# An antibody Fv against phenol hydroxylase P2

A tryptophan on a target strand is the landmark of this site, touched by both chains of the starting Fv. Around it lie hydrophobic and charged strand residues, a helix and the target's terminal loops. The target is the phenol hydroxylase P2 protein from Bacillales.

Target sequence: MAVVGERSRYVGVDLTNGHVTDAVIESVEQDNPSAKITRFPGYAKVEAIEKLVINRETVEEALGEEWDTEDLQLIVTSYYGFIREWDDDQIIIQWDNV

Starting Fv: VH: QVQLQESGPGLVKPSQTLSLTCSFSGFPLISAVEAVGWIRQPSGKGLEWLAHINGVDEKEYNPSLKSRLTISKDTSKNQVSLKITSVTAADTAVYFCARINLLKRFFESWGQGTLVTVSS VL: DIQMTQSTSSLSASVGDRVTITCRASQSIDYQLNWYQQKPGKAVKLLIYWEDKLESGVPSRFSGSGSGTDYTLTISSLQQEDFATYFCQQGYSDPWTFGQGTKLEIK

The two are predicted to dock like this:
Amino acid sequence: MAVVGERSRYVGVDLTNGHVTDAVIESVEQDNPSAKITRFPGYAKVEAIEKLVINRETVEEALGEEWDTEDLQLIVTSYYGFIREWDDDQIIIQWDNV
Amino acid sequence: QVQLQESGPGLVKPSQTLSLTCSFSGFPLISAVEAVGWIRQPSGKGLEWLAHINGVDEKEYNPSLKSRLTISKDTSKNQVSLKITSVTAADTAVYFCARINLLKRFFESWGQGTLVTVSS
Amino acid sequence: DIQMTQSTSSLSASVGDRVTITCRASQSIDYQLNWYQQKPGKAVKLLIYWEDKLESGVPSRFSGSGSGTDYTLTISSLQQEDFATYFCQQGYSDPWTFGQGTKLEIK
Repeated sequence: MAVVGERSRYVGVDLTNGHVTDAVIESVEQDNPSAKITRFPGYAKVEAIEKLVINRETVEEALGEEWDTEDLQLIVTSYYGFIREWDDDQIIIQWDNV
Repeated sequence: QVQLQESGPGLVKPSQTLSLTCSFSGFPLISAVEAVGWIRQPSGKGLEWLAHINGVDEKEYNPSLKSRLTISKDTSKNQVSLKITSVTAADTAVYFCARINLLKRFFESWGQGTLVTVSS
Repeated sequence: DIQMTQSTSSLSASVGDRVTITCRASQSIDYQLNWYQQKPGKAVKLLIYWEDKLESGVPSRFSGSGSGTDYTLTISSLQQEDFATYFCQQGYSDPWTFGQGTKLEIK
């Protein structure tokens, strides 16, 4: 089962190191005001407070080529939060507790 | 394109081990976020998740049944197997295998199920 | 474990009716609620995921809504092929659990 982060209000994904991960990080930093990136030897932790948005357009801009949002699954090693949206244009992970 | 098919013994005697195999095609089982797992449904009753295994050989079991369950995979054959030890009449059910998206948290594609009856 | 309760086990309706099936979780599940359709002799089919997202190929007469602990599946104009059993499933917490099902029968 997937691990749900609960220590803070952060949501996010851990991504394997690589060219696509670097583009995703650039996209996240551009599009998420609360973005927090932590790099480790084998992966990067990509987080935002309460809501993380990964936009296809800004990933493609950073990557320099077309990118399918479904291909995020190929590089995810862990995640915190719940997916609210995952379509051709964006992925949204968020907490939505009441 | 995505297909899963269960195979099992049909009839098993009490106290024996039930062995099930899920043969699948149309997707690779290689990532940590995708799994194949087993769900069962006793006659006229609800669905119960039993176990799953992901592409990197990490396994999860229903805690209420964990001591009796073993899940494994054979990547070269695109097969996932489940064993249930010490079966009783309560294990009589239709057994489904399913492709599970662990990231999106749902059961993506299901087989048609195979009936297993535990009877003397 | 999160208990999923579908309070109605059987529901009778006619073609053309608007049908609502409900599901309640024993705690808040943050929109991590999925709906499945089961017909005798056929593979179970995912209809709705993450509360209100329609799976590809599912007719638009199916819709989902809800929040917190209370969720609904609505069929806006019932068709002959919609007579089936419907299950909810939570993906919020391990183990993922199902409601006991609501059988939709022809009146």

All structures and outcomes here are computational predictions, untested by experiment. Numbering runs sequentially along each chain. Binder residues are marked heavy or light, and unmarked residues belong to the target.

At the start, CDR-H3 meets that tryptophan, W86, along with Y79, F82, I83 and the helix residues E70 and Q73. The light chain covers F82 through W86 and reaches D96. Each variant is built on and compared with the reference, meaning the best design so far.

## The light-chain rim

Light D30->Y/K53->R changes a CDR-L1 aspartate resting against F82 and D96, and a CDR-L2 lysine that pairs with E85 close to the like charge of R84. Under these substitutions, predicted binding is essentially unaffected, and neither is kept. Light Y30 retains only the D96 contact. Light R53 adds a hydrogen bond to the R84 backbone but has the same charged neighbours, so small gains and losses may cancel.

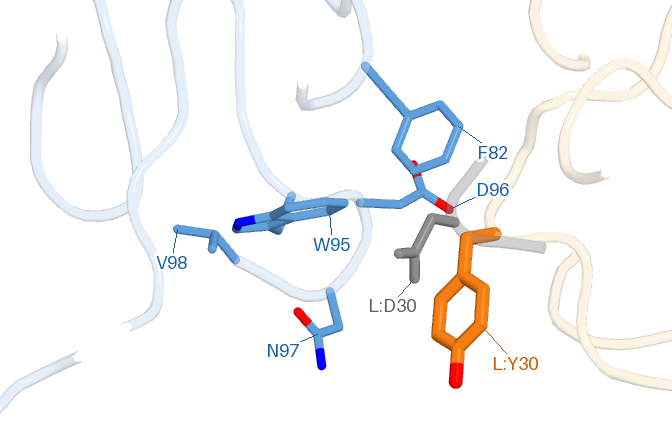
Light D30->Y beside F82 and W95 through V98, with the old side chain gray, the new one orange and target residues blue. These views use one predicted model apiece and draw its polar contacts as dashes; the description keeps to bonds found in a majority of the models.

Light D52->E/W96->I alters residues in CDR-L2 and CDR-L3 that have no consistent contact with the target. The predicted consequence is weakened binding. The variant cannot be placed reliably on the target, and direct contacts do not explain why. Either residue may help support the binding loops.

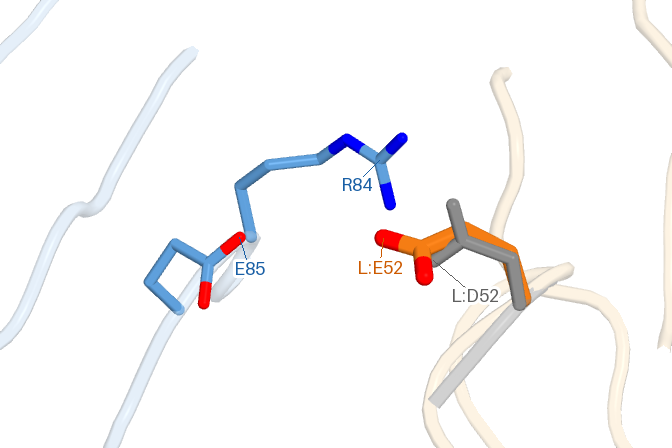
Light D52->E near R84 and E85, superposed on the reference pose.

## CDR-H3 and its light-chain neighbours

Heavy L102->Y/light W96->L replaces a CDR-H3 leucine whose backbone hydrogen-bonds to Y79, along with the same CDR-L3 tryptophan. My read of the prediction is a probable loss in affinity. No dependable pose emerges. Tyrosine could make the same backbone bond, so its bulk or the repeated removal of light W96 is a likelier cause.

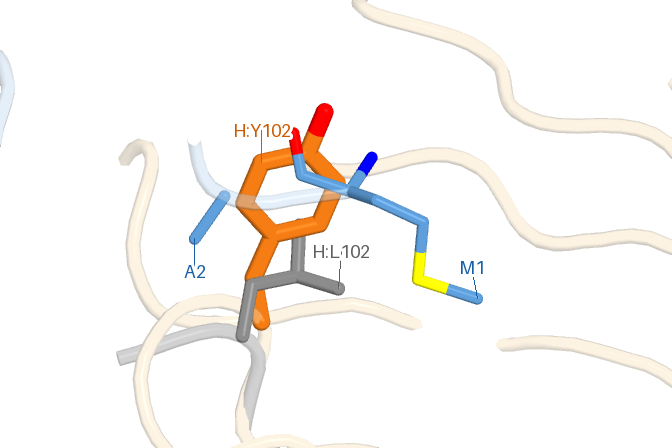
Heavy L102->Y near M1 and A2, superposed on the reference pose.

Heavy L103->D/light D94->L changes a leucine nestled among V76, Y79, I83 and W86, and a CDR-L3 aspartate that grazes M1. When binding is modelled, the result is a loss relative to the reference. The new contacts are uncertain. Burying a carboxylate in that hydrophobic patch would be costly, although the light substitution may contribute.

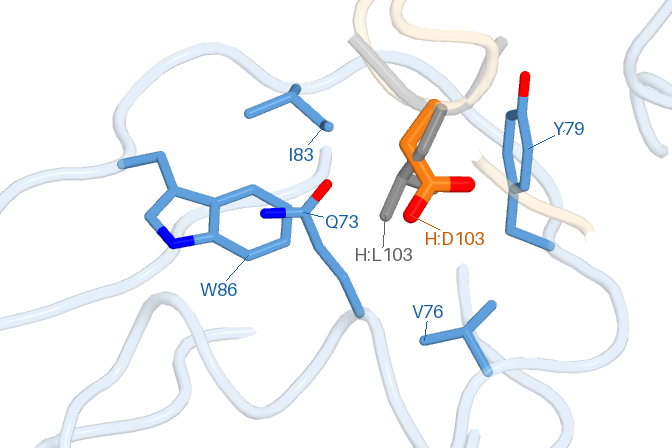
Heavy L103->D among V76, Y79, I83 and W86, overlaid on the reference pose.

In heavy K104->L/light Y31->N, the original lysine forms a salt bridge with E70 and lies against I83 and W86, while the CDR-L1 tyrosine leans on R84 and D96. Under this pair, predicted binding is worse. The complex has no well-defined arrangement. Leucine offers hydrophobic surface but cannot pair with E70, which may account for part of the loss.

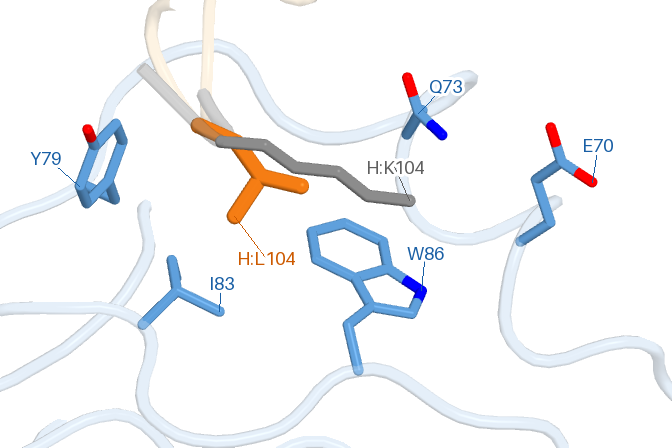
Heavy K104->L with E70, Q73, Y79, I83 and W86.

Heavy K104->V/light D30->E puts a short, branched side chain in place of the E70 partner and lengthens the aspartate beside F82 and D96. The computed consequence is weaker binding. With no trustworthy pose, the missing salt bridge is again only a plausible explanation.

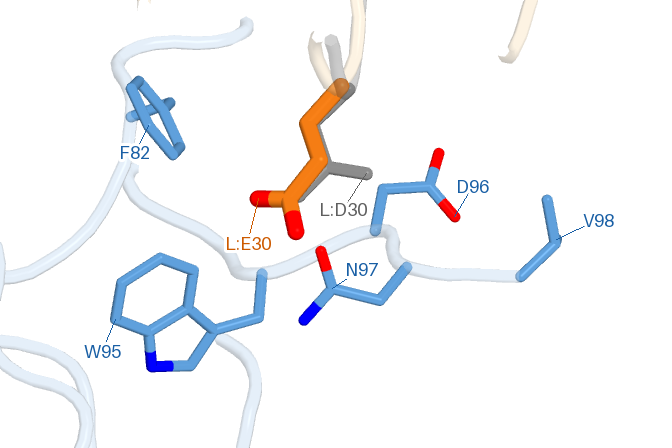
Light D30->E near F82, D96 and N97, overlaid on the reference pose.

Light D94->S, made alone, removes the charge from the residue that brushes M1. I read the prediction as probably no real difference, and the reference stays. Serine makes no persistent target contact, suggesting that this glancing interaction contributes little here.

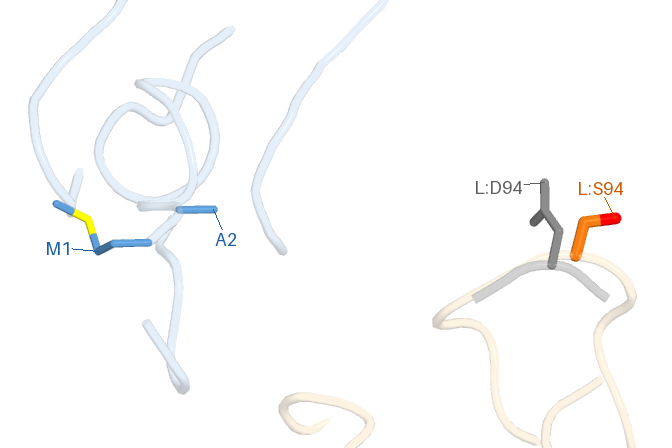
Light D94->S beside M1 and A2.

Heavy N101->D/light Y92->N changes the CDR-H3 asparagine that hydrogen-bonds to Q73 and the CDR-L3 ring that meets F82. Modelled binding shows a loss against the reference. The variant's placement is unresolved. Aspartate lacks the amide's hydrogen-bond donor and asparagine lacks the ring's broad surface, so either could be responsible.

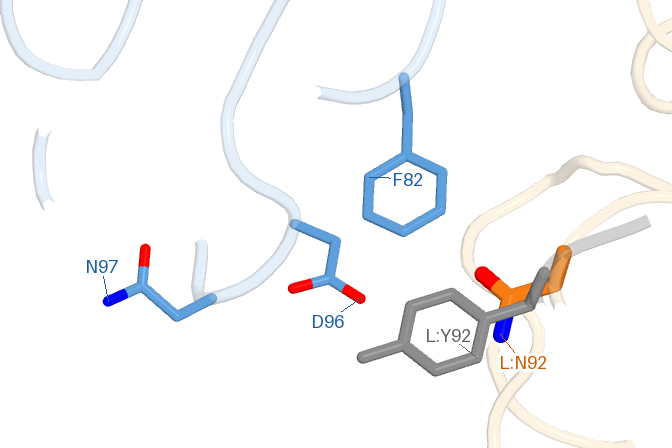
Light Y92->N with F82, D96 and N97.

Heavy K104->F/light D94->S exchanges the lysine spanning E70, I83 and W86 for an aromatic residue and repeats the serine near M1. Under these substitutions, binding is expected to be worse. No reliable contacts can be assigned. Because the serine alone is neutral, phenylalanine is the likely cause, perhaps because a ring cannot make up for the charge pair.

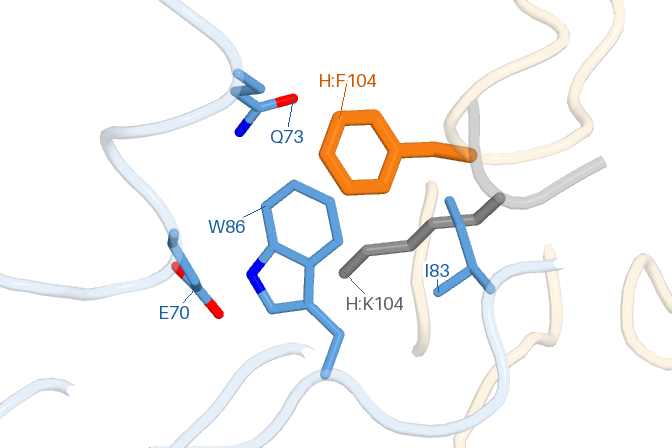
Heavy K104->F with E70, Q73, I83 and W86.

Heavy K104->R keeps a positive charge at the position facing E70 and changes nothing else. The consequence is weakened binding in the prediction. The Fv finds no settled position, so charge alone appears insufficient. Lysine's slimmer tip and shorter reach may fit beside W86 better than a broad guanidinium group does.

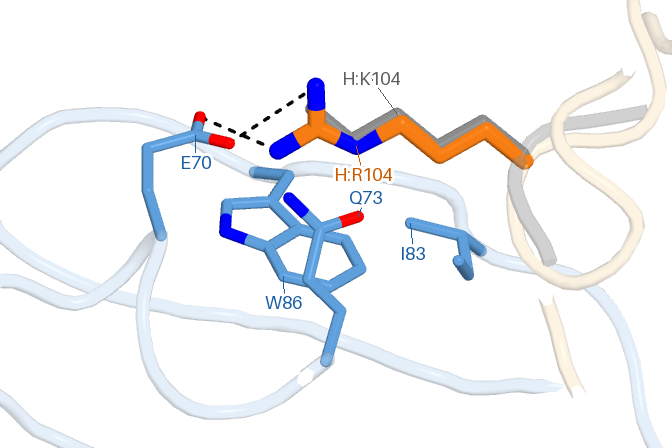
Heavy K104->R with E70, Q73, I83 and W86.

## Along the target strands

Light D52->Y/K53->R changes adjacent CDR-L2 residues, the first without a regular target partner and the second paired with E85 near R84. My read is that predicted affinity probably falls. The bound geometry is unclear. Light R53 is tolerated in an earlier pairing, whereas both variants that replace light D52 lose ground, so suspicion leans toward the tyrosine.

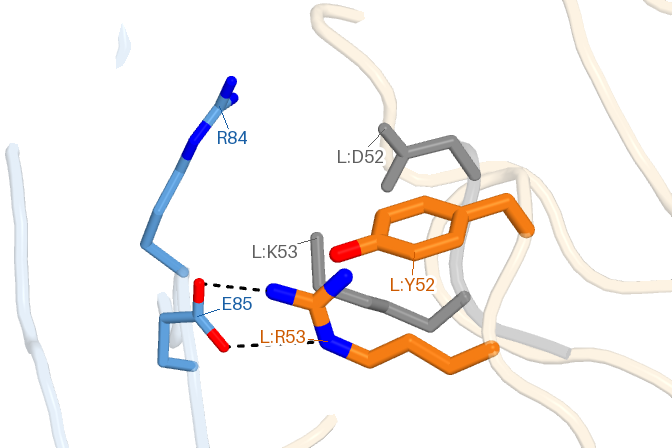
Light D52->Y/K53->R beside R84 and E85.

Heavy H52->Y/R105->M alters a CDR-H2 histidine with no stable target contact and a CDR-H3 arginine that lies against Y79 and F82, hydrogen-bonding to Y79 and the G81 backbone. Examined for binding, this variant is predicted to fall below the reference. It yields no convincing pose. Methionine cannot reproduce arginine's hydrogen bonds, a reasonable explanation that this pair does not isolate.

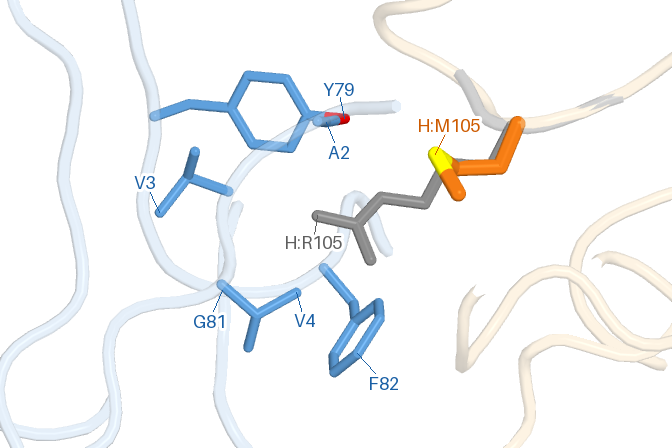
Heavy R105->M near Y79, G81 and F82, superposed on the reference pose.

Light Y31->G removes the side chain lying against R84 and D96. Under this substitution, predicted binding is better, and the variant becomes the reference. Glycine has no lasting target contact, but neighbouring light D30 now makes a salt bridge and a backbone hydrogen bond with R84. Less bulk or greater backbone freedom probably lets CDR-L1 settle against the strand.

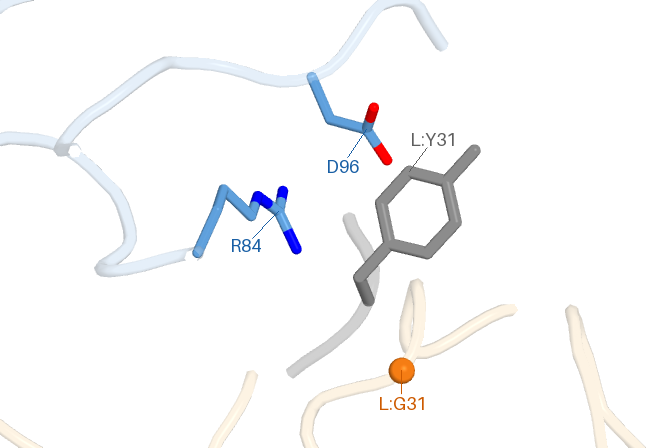
Light Y31->G beside R84 and D96.

## The helix flank and the C-terminal loop

Heavy S31->M/light D30->N changes a CDR-H1 serine that just reaches Q73, and the aspartate that now pairs with R84 but sits close to the negative D96. The predicted consequence is strengthened binding, and both substitutions enter the reference. Heavy M31 lies against Q73 and L74 on the helix. Light N30 keeps the backbone bond to R84, trades the salt bridge for a hydrogen bond, and bonds to the backbones of W95 and N97. Added packing and relief of charge repulsion could each contribute.

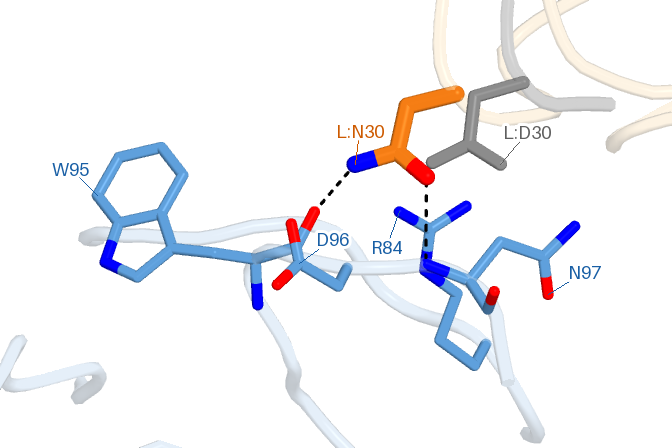
Light D30->N with R84, W95, D96 and N97.

Light N30->Y replaces the asparagine linking R84, W95 and N97. My read on this prediction is a probable drop in affinity. Tyrosine touches only V98, and losing the hydrogen bonds likely explains the result. The same residue is tolerated in the first variant, where there is no such network to lose.

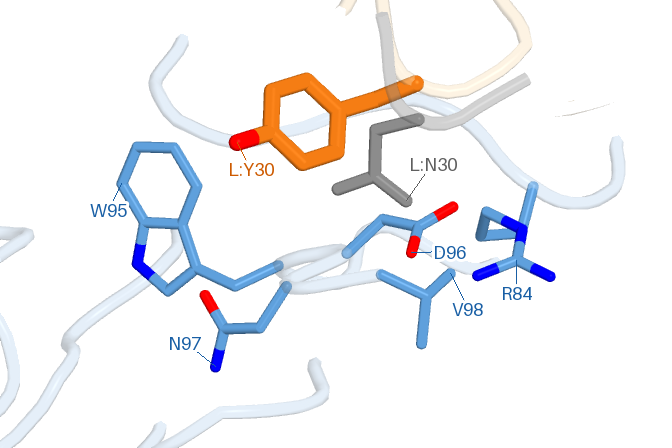
Light N30->Y with R84 and W95 through V98.

Heavy V33->L/light K53->T enlarges a CDR-H1 valine seated against Q73 and V76 and removes the lysine paired with E85. When binding is computed, the result is a large loss relative to the reference. No clear binding mode remains. Leucine may crowd a snug site, and threonine cannot form the salt bridge, but their effects cannot be separated.

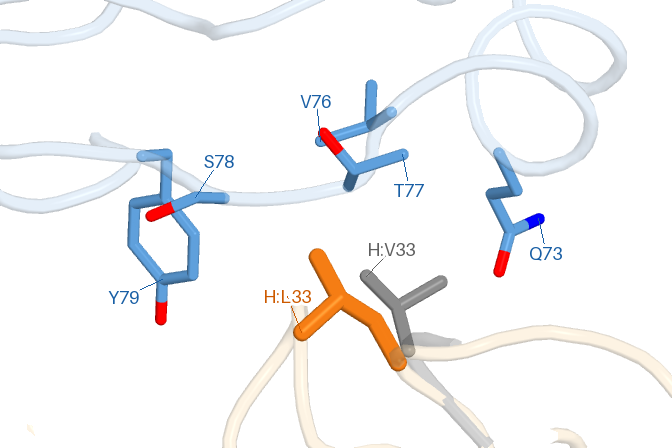
Heavy V33->L with Q73 and V76 through Y79.

Heavy K104->Y/light N30->F puts rings in place of the lysine contacting E70 and W86 and the asparagine bonded to R84, W95 and N97. Under this pair, predicted binding is far worse. The Fv cannot be positioned with confidence, plausibly because polar anchors on both chains disappear together.

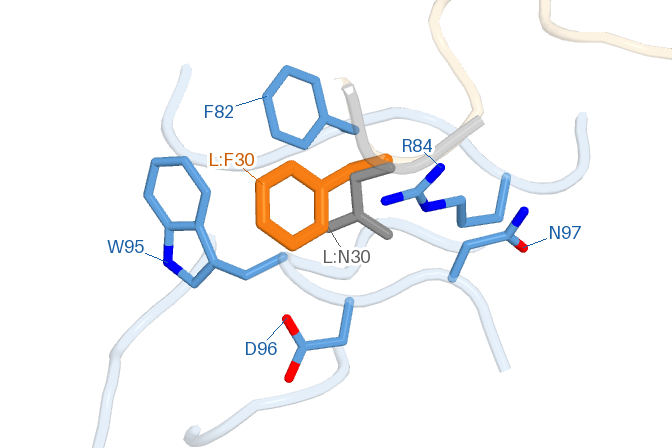
Light N30->F near R84, W95 and N97, overlaid on the reference pose.

Heavy V56->Y/light N30->D enlarges a CDR-H2 residue with no consistent target contact and returns the asparagine beside R84, W95 and N97 to aspartate. The modelled consequence is stronger binding, making this the reference. Heavy Y56 reaches T77. Light D30 regains the R84 salt bridge and keeps backbone hydrogen bonds involving R84 and N97, though it again sits near D96.

Elsewhere, heavy A32 meets T77, and heavy H52 and heavy E60 meet M1. Heavy R105 loses its packing against Y79, and light K53 loses its bridge to E85. These scattered changes suggest a shift in how the Fv sits, and neither substitution can take sole credit.

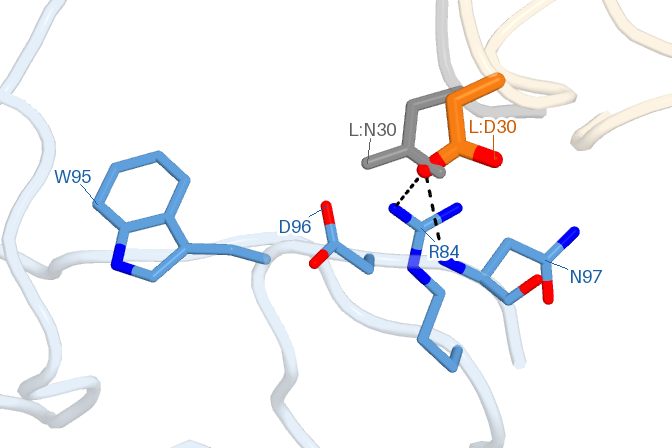
Light N30->D with R84, W95, D96 and N97.

## The whole interface

This last reference is the best design overall: VH: QVQLQESGPGLVKPSQTLSLTCSFSGFPLIMAVEAVGWIRQPSGKGLEWLAHINGYDEKEYNPSLKSRLTISKDTSKNQVSLKITSVTAADTAVYFCARINLLKRFFESWGQGTLVTVSS VL: DIQMTQSTSSLSASVGDRVTITCRASQSIDGQLNWYQQKPGKAVKLLIYWEDKLESGVPSRFSGSGSGTDYTLTISSLQQEDFATYFCQQGYSDPWTFGQGTKLEIK

It differs from the start by heavy S31->M/V56->Y and light Y31->G. Its predicted binding is far better than that of the starting Fv, with moderate confidence in the modelled interface.

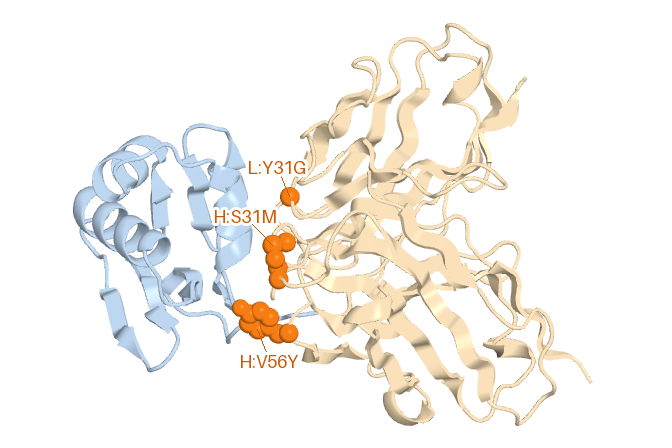
The final complex, with the target pale blue, the binder pale orange and side chains that differ from the start as orange spheres.

The predictions favor a CDR-H3 that combines hydrophobic packing with well-placed polar groups. Heavy L103 covers Y79, I83 and W86, heavy N101 bonds to Q73, and heavy R105 and the heavy L102 backbone bond to Y79. Lysine at heavy 104, paired with E70 beside W86, has the strongest support, since every variant replacing it fares worse, even arginine alone. Evidence for the others comes from contacts and paired substitutions.

On the light chain, the predictions favor glycine at 31 and a compact aspartate or asparagine at 30 to engage R84 and the C-terminal backbone. The rings of light W50 and light Y92 cover I83, W86 and F82. On the heavy side, the favored design has methionine at 31 against the helix, valine at 33 against V76 and tyrosine at 56 against T77.

The predictions argue against a ring at light 30 once its hydrogen bonds are in place. More tentatively, they discourage charge at heavy 103, extra bulk at heavy 33, and treating light D52 or light W96 as free to change merely because they start without a target partner.